Interviewer: The target is a Rieske 2Fe-2S domain-containing protein from Paraburkholderia.

Target sequence: MAAGTKDDDGCSPPSGRDAPSNAPQSAPWVDVMDADDLWIGDMIEAQTVVGPLLLVNIDGSVHAYENRCPHKGGRLSEGEFVNGVIVCPNHRWEFCAHSGRGINPAGAQLNRYAVQIVDGRILIAARTP

Starting nanobody, numbered sequentially: QVQLVESGGGLVQAGGSLRLSCAASESTSSIIATGWFRQAPGPEREFVATIKWRGDPTYYRNSVKGRFTISRDNAKNTVYLQMNNMKPEDTAVYYCAAKVRLSPRTSEIKIYWGQGTQVTVSS

Co-folded model of the target and the binder:
């Protein structure tokens, strides 16, 4: 019975949508890149006025984080992105790409940015939650 | 600079199969992903399939899942798109594209495109 071994990591796509993805305090939106250039399954770095971002595209859903592993500052974009999991290249810390939450080890958290797509452009809110 | 050359396009009857090839001009460890895109008459080029270099995971447009297969031969610097059970709506110019990391330090990315190969599916 492998389905639903939730204590494994809790890294499932959000569903049932009471998604509180709280919009941050009114912040300017920063234009990052053409949405068509972020392919499904991509994990890439983008340079912005708020610093280097990690962008992932999970089946059409775009998520943005600081491109910096909280462990020792590894550049996450140079790691692995497989099955919704981001793996840091340095010490192989694992994070859920849907939420930025640490999987192995648990308890870590990536700094997350709110994302919207407007007129084919990926925008992020300039302040982190 | 990466140059991409598509081949294998042509005319095929509905239900038939065709295999496209995309050869890169040079071996480069800087390619991080390759993919196939297509453009039917109309303004928009659409995603068909991609393959990433690390671990070779593959991703497909929903309308082609189960019919198309992307694969890679690193020794030949070539990516393939096997298209089975083809339908008239698959008719398009198919483009190969490669994402290339230009600098490991800056993570600067550039997308290179081939010139396209026509695929026509007759009823």
């Amino acid at each position: 019975m492998a389905a639903g071994t939730k204590d494994d990591d809790g890294c499932s796509p959000p569903s049932g949508r009471d998604a509180p993805s709280n919009a941050p305090q009114s912040a300017p939106w920063v234009d990052v890149m053409d949405a068509d250039d972020l392919w499904i399954g991509d994990m890439i770095e983008a340079q912005t006025v708020v610093g280097p971002l990690l962008l992932v595209n999970i089946d059409g859903s775009v998520h943005a984080y600081e491109n910096r592993c909280p462990h020792k500052g590894g550049r996450l974009s140079e790691g692995e992105f497989v099955n919704g999991v981001i793996v840091c290249p340095n010490h192989r810390w694992e994070f859920c790409a849907h939420s930025g939450r640490g999987i192995n080890p648990a308890g870590a958290q990536l700094n997350r940015y709110a994302v919207q797509i407007v007129d084919g452009r990926i925008l992020i809110a300039a302040r982190t939650p | 600079q990466v140059q991409l050359v598509e081949s294998g396009g042509g005319l095929v009857q509905a239900g038939g199969s065709l295999r496209l090839s995309c050869a890169a001009s040079e071996s480069t460890s800087s390619i991080i992903a390759t993919g196939w895109f297509r453009q039917a008459p109309g303004p928009e080029r659409e995603f068909v399939a991609t393959i990433k270099w690390r671990g070779d995971p593959t991703y497909y447009r929903n309308s082609v899942k189960g019919r198309f297969t992307i694969s890679r031969d690193n020794a030949k610097n070539t990516v393939y798109l096997q298209m089975n059970n083809m339908k008239p709506e698959d008719t398009a110019v198919y483009y190969c594209a490669a994402k290339v990391r230009l600098s490991p330090r800056t993570s600067e990315i550039k997308i290179y495109w081939g010139q396209g190969t026509q695929v026509t599916v007759s009823s």

Designer: Every structure and outcome here is a prediction, with no measurements behind it.

Interviewer: What does Thr106→Val do in the binder's CDR3?

Designer: Predicted binding is about the same. Threonine only grazes the target's Glu45, and valine finds no lasting contact, so the hydroxyl seems to contribute little. The starting design remains the incumbent.

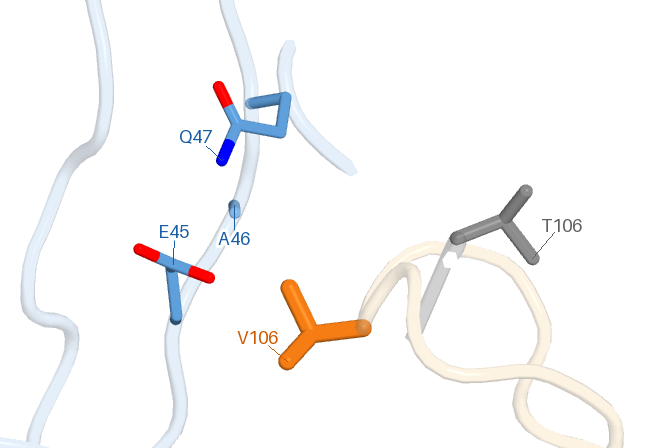
Thr106→Val near target Glu45, Ala46 and Gln47, with the old binder overlaid on the new pose, the old side chain gray, the new one orange and target residues blue. These views use one predicted model apiece and draw its polar contacts as dashes; some don't hold up in repeat predictions, and the text doesn't count them.

Interviewer: And Tyr59→Leu, in CDR2?

Designer: That variant is a poorer predicted binder and is dropped. Tyrosine rests against the target's Ile40 and Gly41, whereas with leucine the binder cannot be placed reliably. A flat ring may cover this loop better than a branched chain.

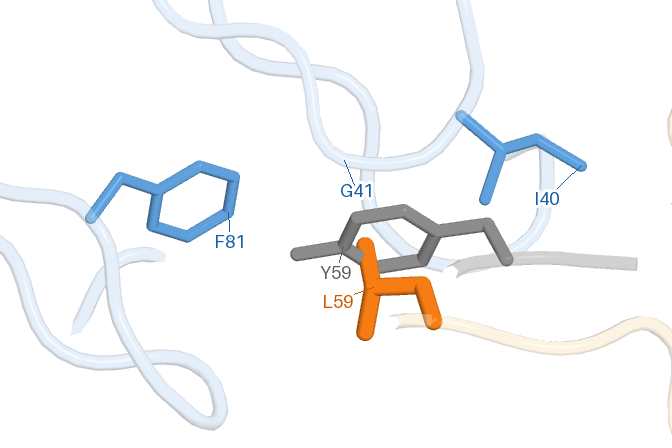
Tyr59→Leu with target Ile40, Gly41 and Phe81.

Interviewer: How about Thr28→Asn, in CDR1?

Designer: The calculation has no real preference, so threonine stays. Neither side chain keeps in contact with the target, which probably explains the indifference.

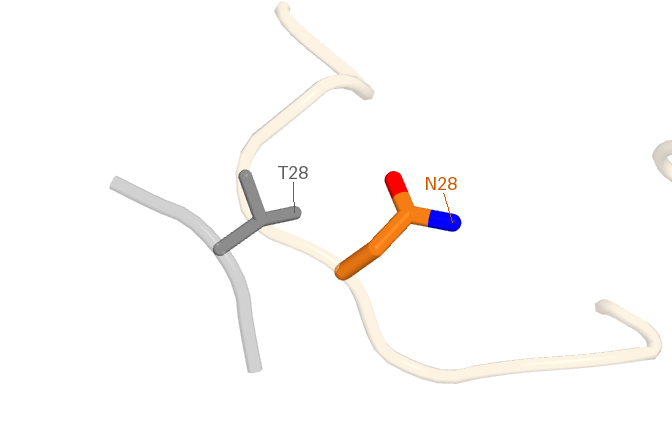
Thr28→Asn, with no target residue close enough to draw.

Interviewer: What about Thr106→Ser?

Designer: Expected affinity is essentially unchanged, and the incumbent stands. Serine keeps the hydroxyl but, like valine, loses the faint touch on the target's Glu45. This position appears peripheral.

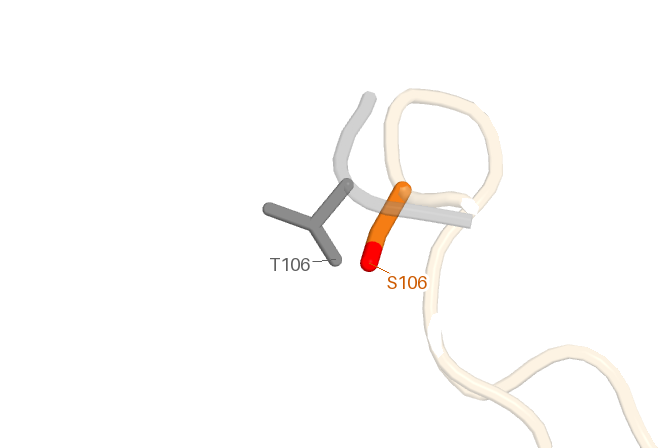
Thr106→Ser, with the old binder overlaid on the new pose and no target residue close enough to draw.

Interviewer: How does Tyr59→Ile fare?

Designer: It is predicted to weaken binding and is set aside. As with leucine, the pose becomes uncertain. Hydrophobicity alone seems insufficient to replace the ring lying over the target's Ile40 and Gly41.

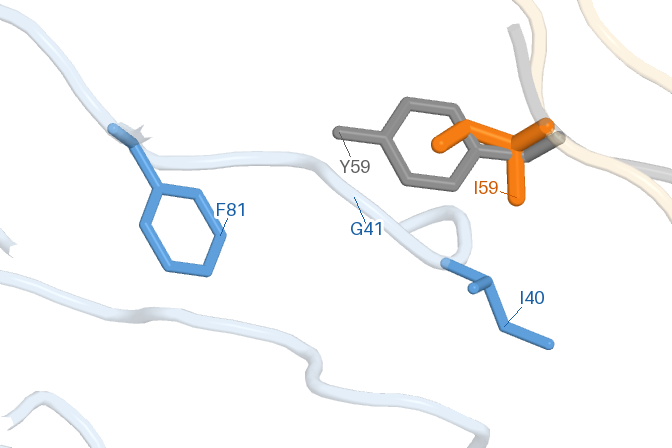
Tyr59→Ile with target Ile40, Gly41 and Phe81.

Interviewer: And Tyr59→Phe?

Designer: Predicted binding holds about level, so tyrosine is retained. Phenylalanine covers the same target residues, Ile40 and Gly41, suggesting that the ring matters more than the hydroxyl. The salt bridge from binder Lys52 to target Asp42 disappears, at no evident net cost.

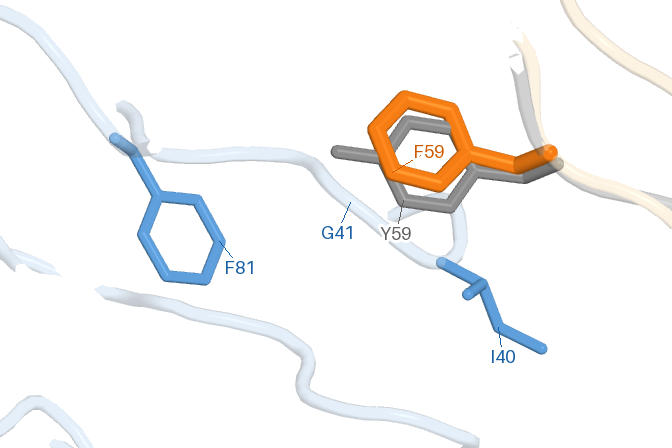
Tyr59→Phe with target Ile40, Gly41 and Phe81.

Interviewer: What happens with Arg54→Glu, a charge reversal in CDR2?

Designer: The calculation rates it much like the incumbent, which stays. Arginine donates a hydrogen bond to the backbone of the target's Glu78, while glutamate makes no persistent contact. That bond may be worth little, perhaps because water can replace it.

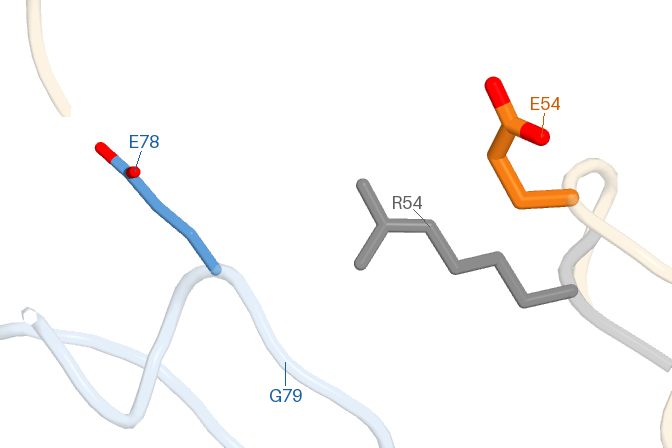
Arg54→Glu with target Glu78 and Gly79.

Interviewer: What does Lys52→Arg do, also in CDR2?

Designer: It gives a better predicted binder, which becomes the incumbent. Lysine forms a salt bridge with the target's Asp42; arginine instead hydrogen-bonds to the backbone of target Met43. Its longer reach and broad guanidinium group plausibly suit that backbone site, with the positive charge preserved.

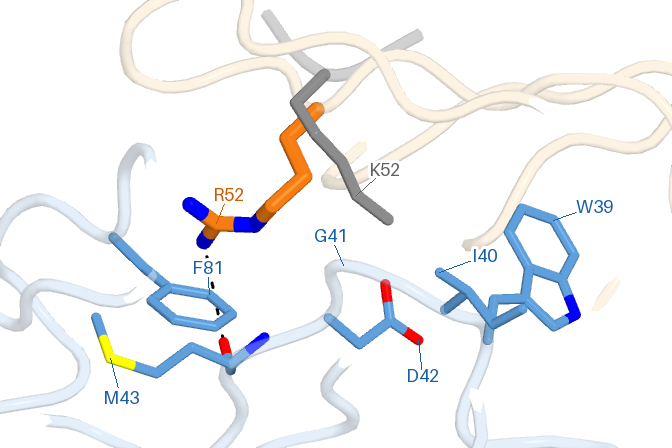
Lys52→Arg with target Trp39, Ile40, Gly41, Asp42, Met43 and Phe81.

Interviewer: With Arg52 in place, what about Ile111→Leu in CDR3?

Designer: This swap is expected to reduce affinity, so isoleucine stays. Isoleucine fits against the target's Asp37 and Trp39, but leucine keeps only Trp39. Binder Ile109 gains packing against target Ile44, apparently without making up the loss. Where the side chain branches seems to matter.

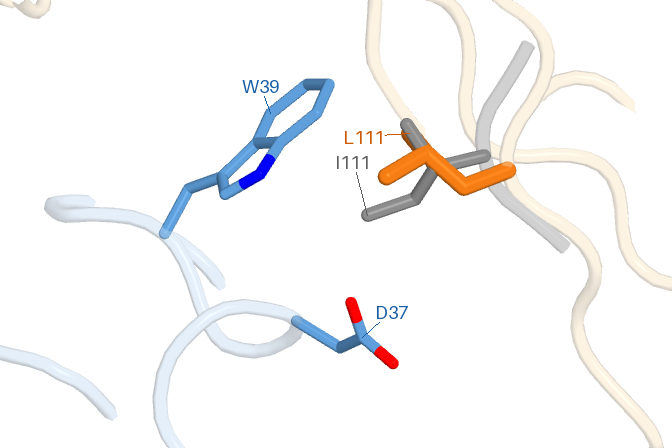
Ile111→Leu with target Asp37 and Trp39.

Interviewer: How does Tyr59→Leu behave on this incumbent?

Designer: Predicted binding is far weaker, and the variant is discarded. Without the ring over the target's Ile40 and Gly41, there is again no dependable pose. Arg52 does not appear to make the binder's aromatic residue dispensable.

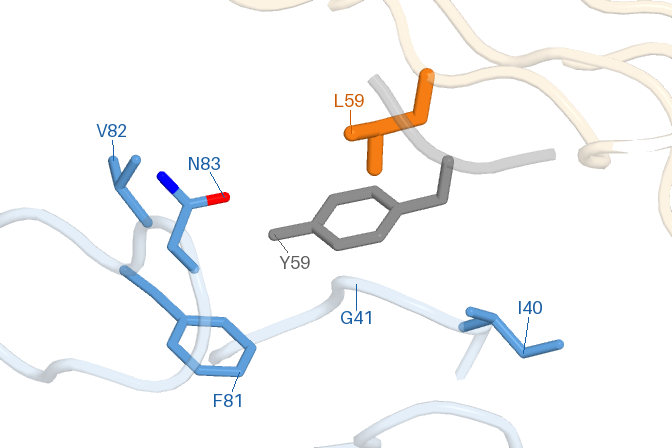
Tyr59→Leu with target Ile40, Gly41, Phe81, Val82 and Asn83.

Interviewer: And Ala33→Ser, in CDR1?

Designer: The calculation favors it, and it joins Arg52 in the incumbent. Serine preserves alanine's contact with the target's Trp39 and adds a hydrogen bond to target Asp42. It is probably small enough to fit beside the tryptophan while giving the carboxylate a partner.

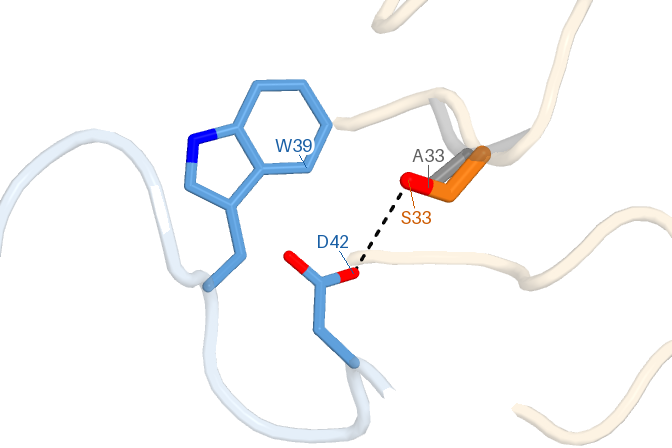
Ala33→Ser with target Trp39 and Asp42.

Interviewer: What comes of Arg54→Ile?

Designer: Predicted binding is far stronger, so Ile54 is carried forward with Ser33 and Arg52. Arginine's hydrogen bond to the target's Glu78 backbone gives way to packing against Glu78 and Glu80. Although acidic, glutamates have nonpolar stems that isoleucine can lean on. Since reversing the charge changed little on the earlier background, the gain likely comes from this fit more than from removing a positive charge.

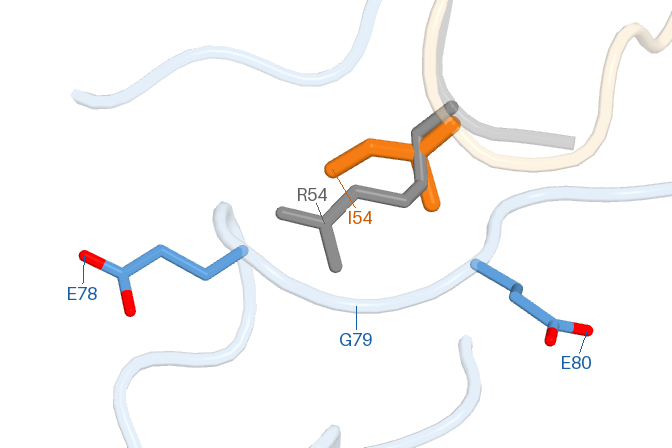
Arg54→Ile with target Glu78, Gly79 and Glu80.

Interviewer: How about Ile109→Tyr, in CDR3?

Designer: Expected affinity hardly moves, and isoleucine is kept. It lightly brushes the target's Met33 and Ile44, whereas tyrosine lies against target Asp37 and hydrogen-bonds to it. Meanwhile binder Ile32 loses its contact with target Ile44, so gain and loss may cancel.

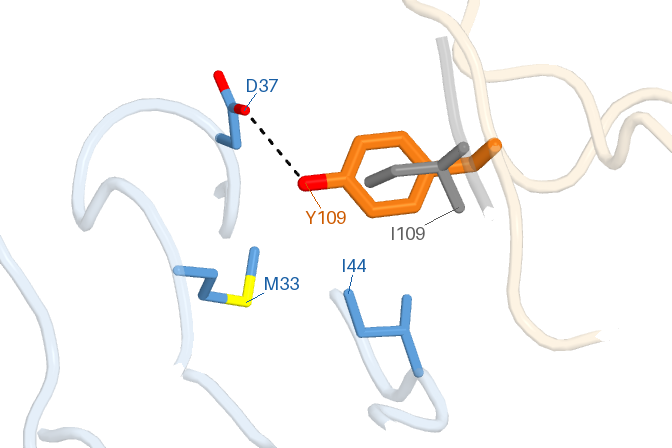
Ile109→Tyr with target Met33, Asp37 and Ile44.

Interviewer: And Pro57→Ala, in CDR2?

Designer: The variant is about as good a predicted binder, leaving the incumbent in place. Proline sits against the target's Val82, while alanine only skims Phe81 and Val82. Binder Phe47, in the framework, also loses contact with target Ile40. The contacts don't explain why these losses cost so little.

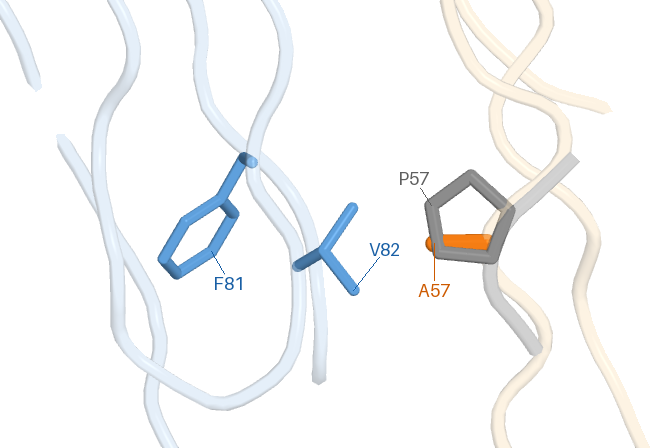
Pro57→Ala with target Phe81 and Val82.

Interviewer: What is the effect of Ser107→Asp, in CDR3?

Designer: It is disfavored by the calculation, so serine remains. Serine touches and hydrogen-bonds to the target's Glu45. Aspartate still touches it, but brings negative charge close to negative charge. That repulsion and the lost bond probably outweigh a new salt bridge to target Arg75 and added packing between binder Ile109 and target Ile44.

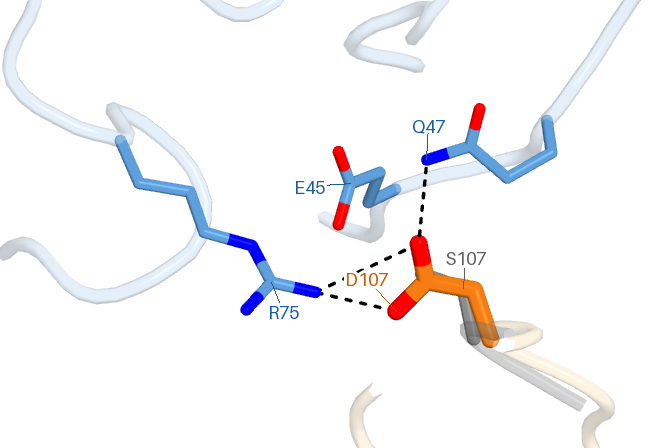
Ser107→Asp with target Glu45, Gln47 and Arg75.

Interviewer: What about Arg52→Phe?

Designer: That is predicted to weaken binding greatly, and arginine is retained. In the incumbent, Arg52 lies against the target's Met43 and hydrogen-bonds to the backbone of Met43, Ser77 and Gly79. Phenylalanine contacts target Ile40, Gly41 and Asp42 but cannot donate such bonds. Binder Ile32 also loses target Ile44, binder Ser33 its bond to Asp42, and binder Ile54 its contact with Glu78. Arginine thus seems to help seat its neighbors.

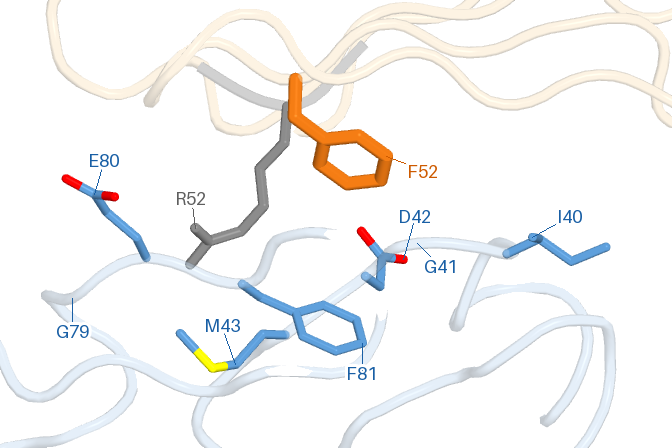
Arg52→Phe with target Ile40, Gly41, Asp42, Met43, Gly79, Glu80 and Phe81.

Interviewer: Which design comes out best overall?

Designer: The one carrying Ala33→Ser/Lys52→Arg/Arg54→Ile. It is a far better predicted binder than the start, with a confidently modelled interface.

Final sequence: QVQLVESGGGLVQAGGSLRLSCAASESTSSIISTGWFRQAPGPEREFVATIRWIGDPTYYRNSVKGRFTISRDNAKNTVYLQMNNMKPEDTAVYYCAAKVRLSPRTSEIKIYWGQGTQVTVSS

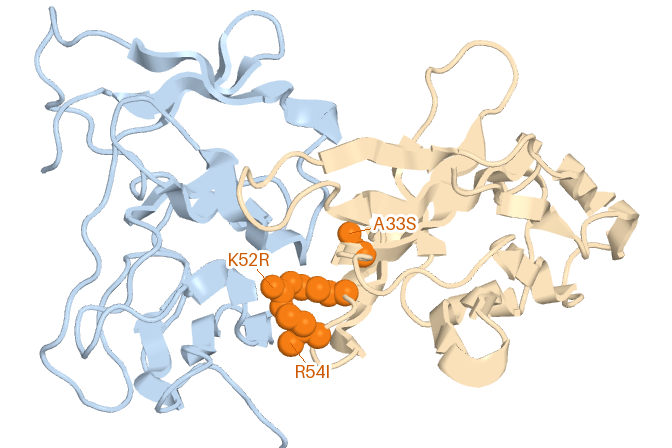
The whole final complex, with the target pale blue, the binder pale orange and the changed side chains as orange spheres.

Interviewer: So what does this target want from a binder?

Designer: The predictions favor a close fit around the target's loop at Trp39 and Ile40. Binder Ser33, Phe37, Thr50, Ala97, Lys99 and Ile111 surround the tryptophan, with isoleucine preferred to leucine at 111. Binder Phe47 meets Ile40, and position 59 needs an aromatic ring over Ile40 and Gly41. In the final model, Tyr59 also hydrogen-bonds to the target's Phe81 backbone.

Beside that loop, they favor well-placed hydrogen-bond donors: arginine at binder position 52 for the target backbone at Met43, Ser77 and Gly79, serine at 33 for target Asp42, and serine at 107 for target Glu45. Binder Lys99, never varied, forms a salt bridge with Asp42. At binder position 54, hydrophobic isoleucine is preferred against target Glu78 and Glu80, so an acidic patch need not call for a basic partner.

The swaps to avoid, by these predictions, are leucine or isoleucine at binder position 59, phenylalanine at 52, leucine at 111 and aspartate at 107. Binder positions 28, 57, 106 and 109 tolerate the swaps tried but gain nothing from them.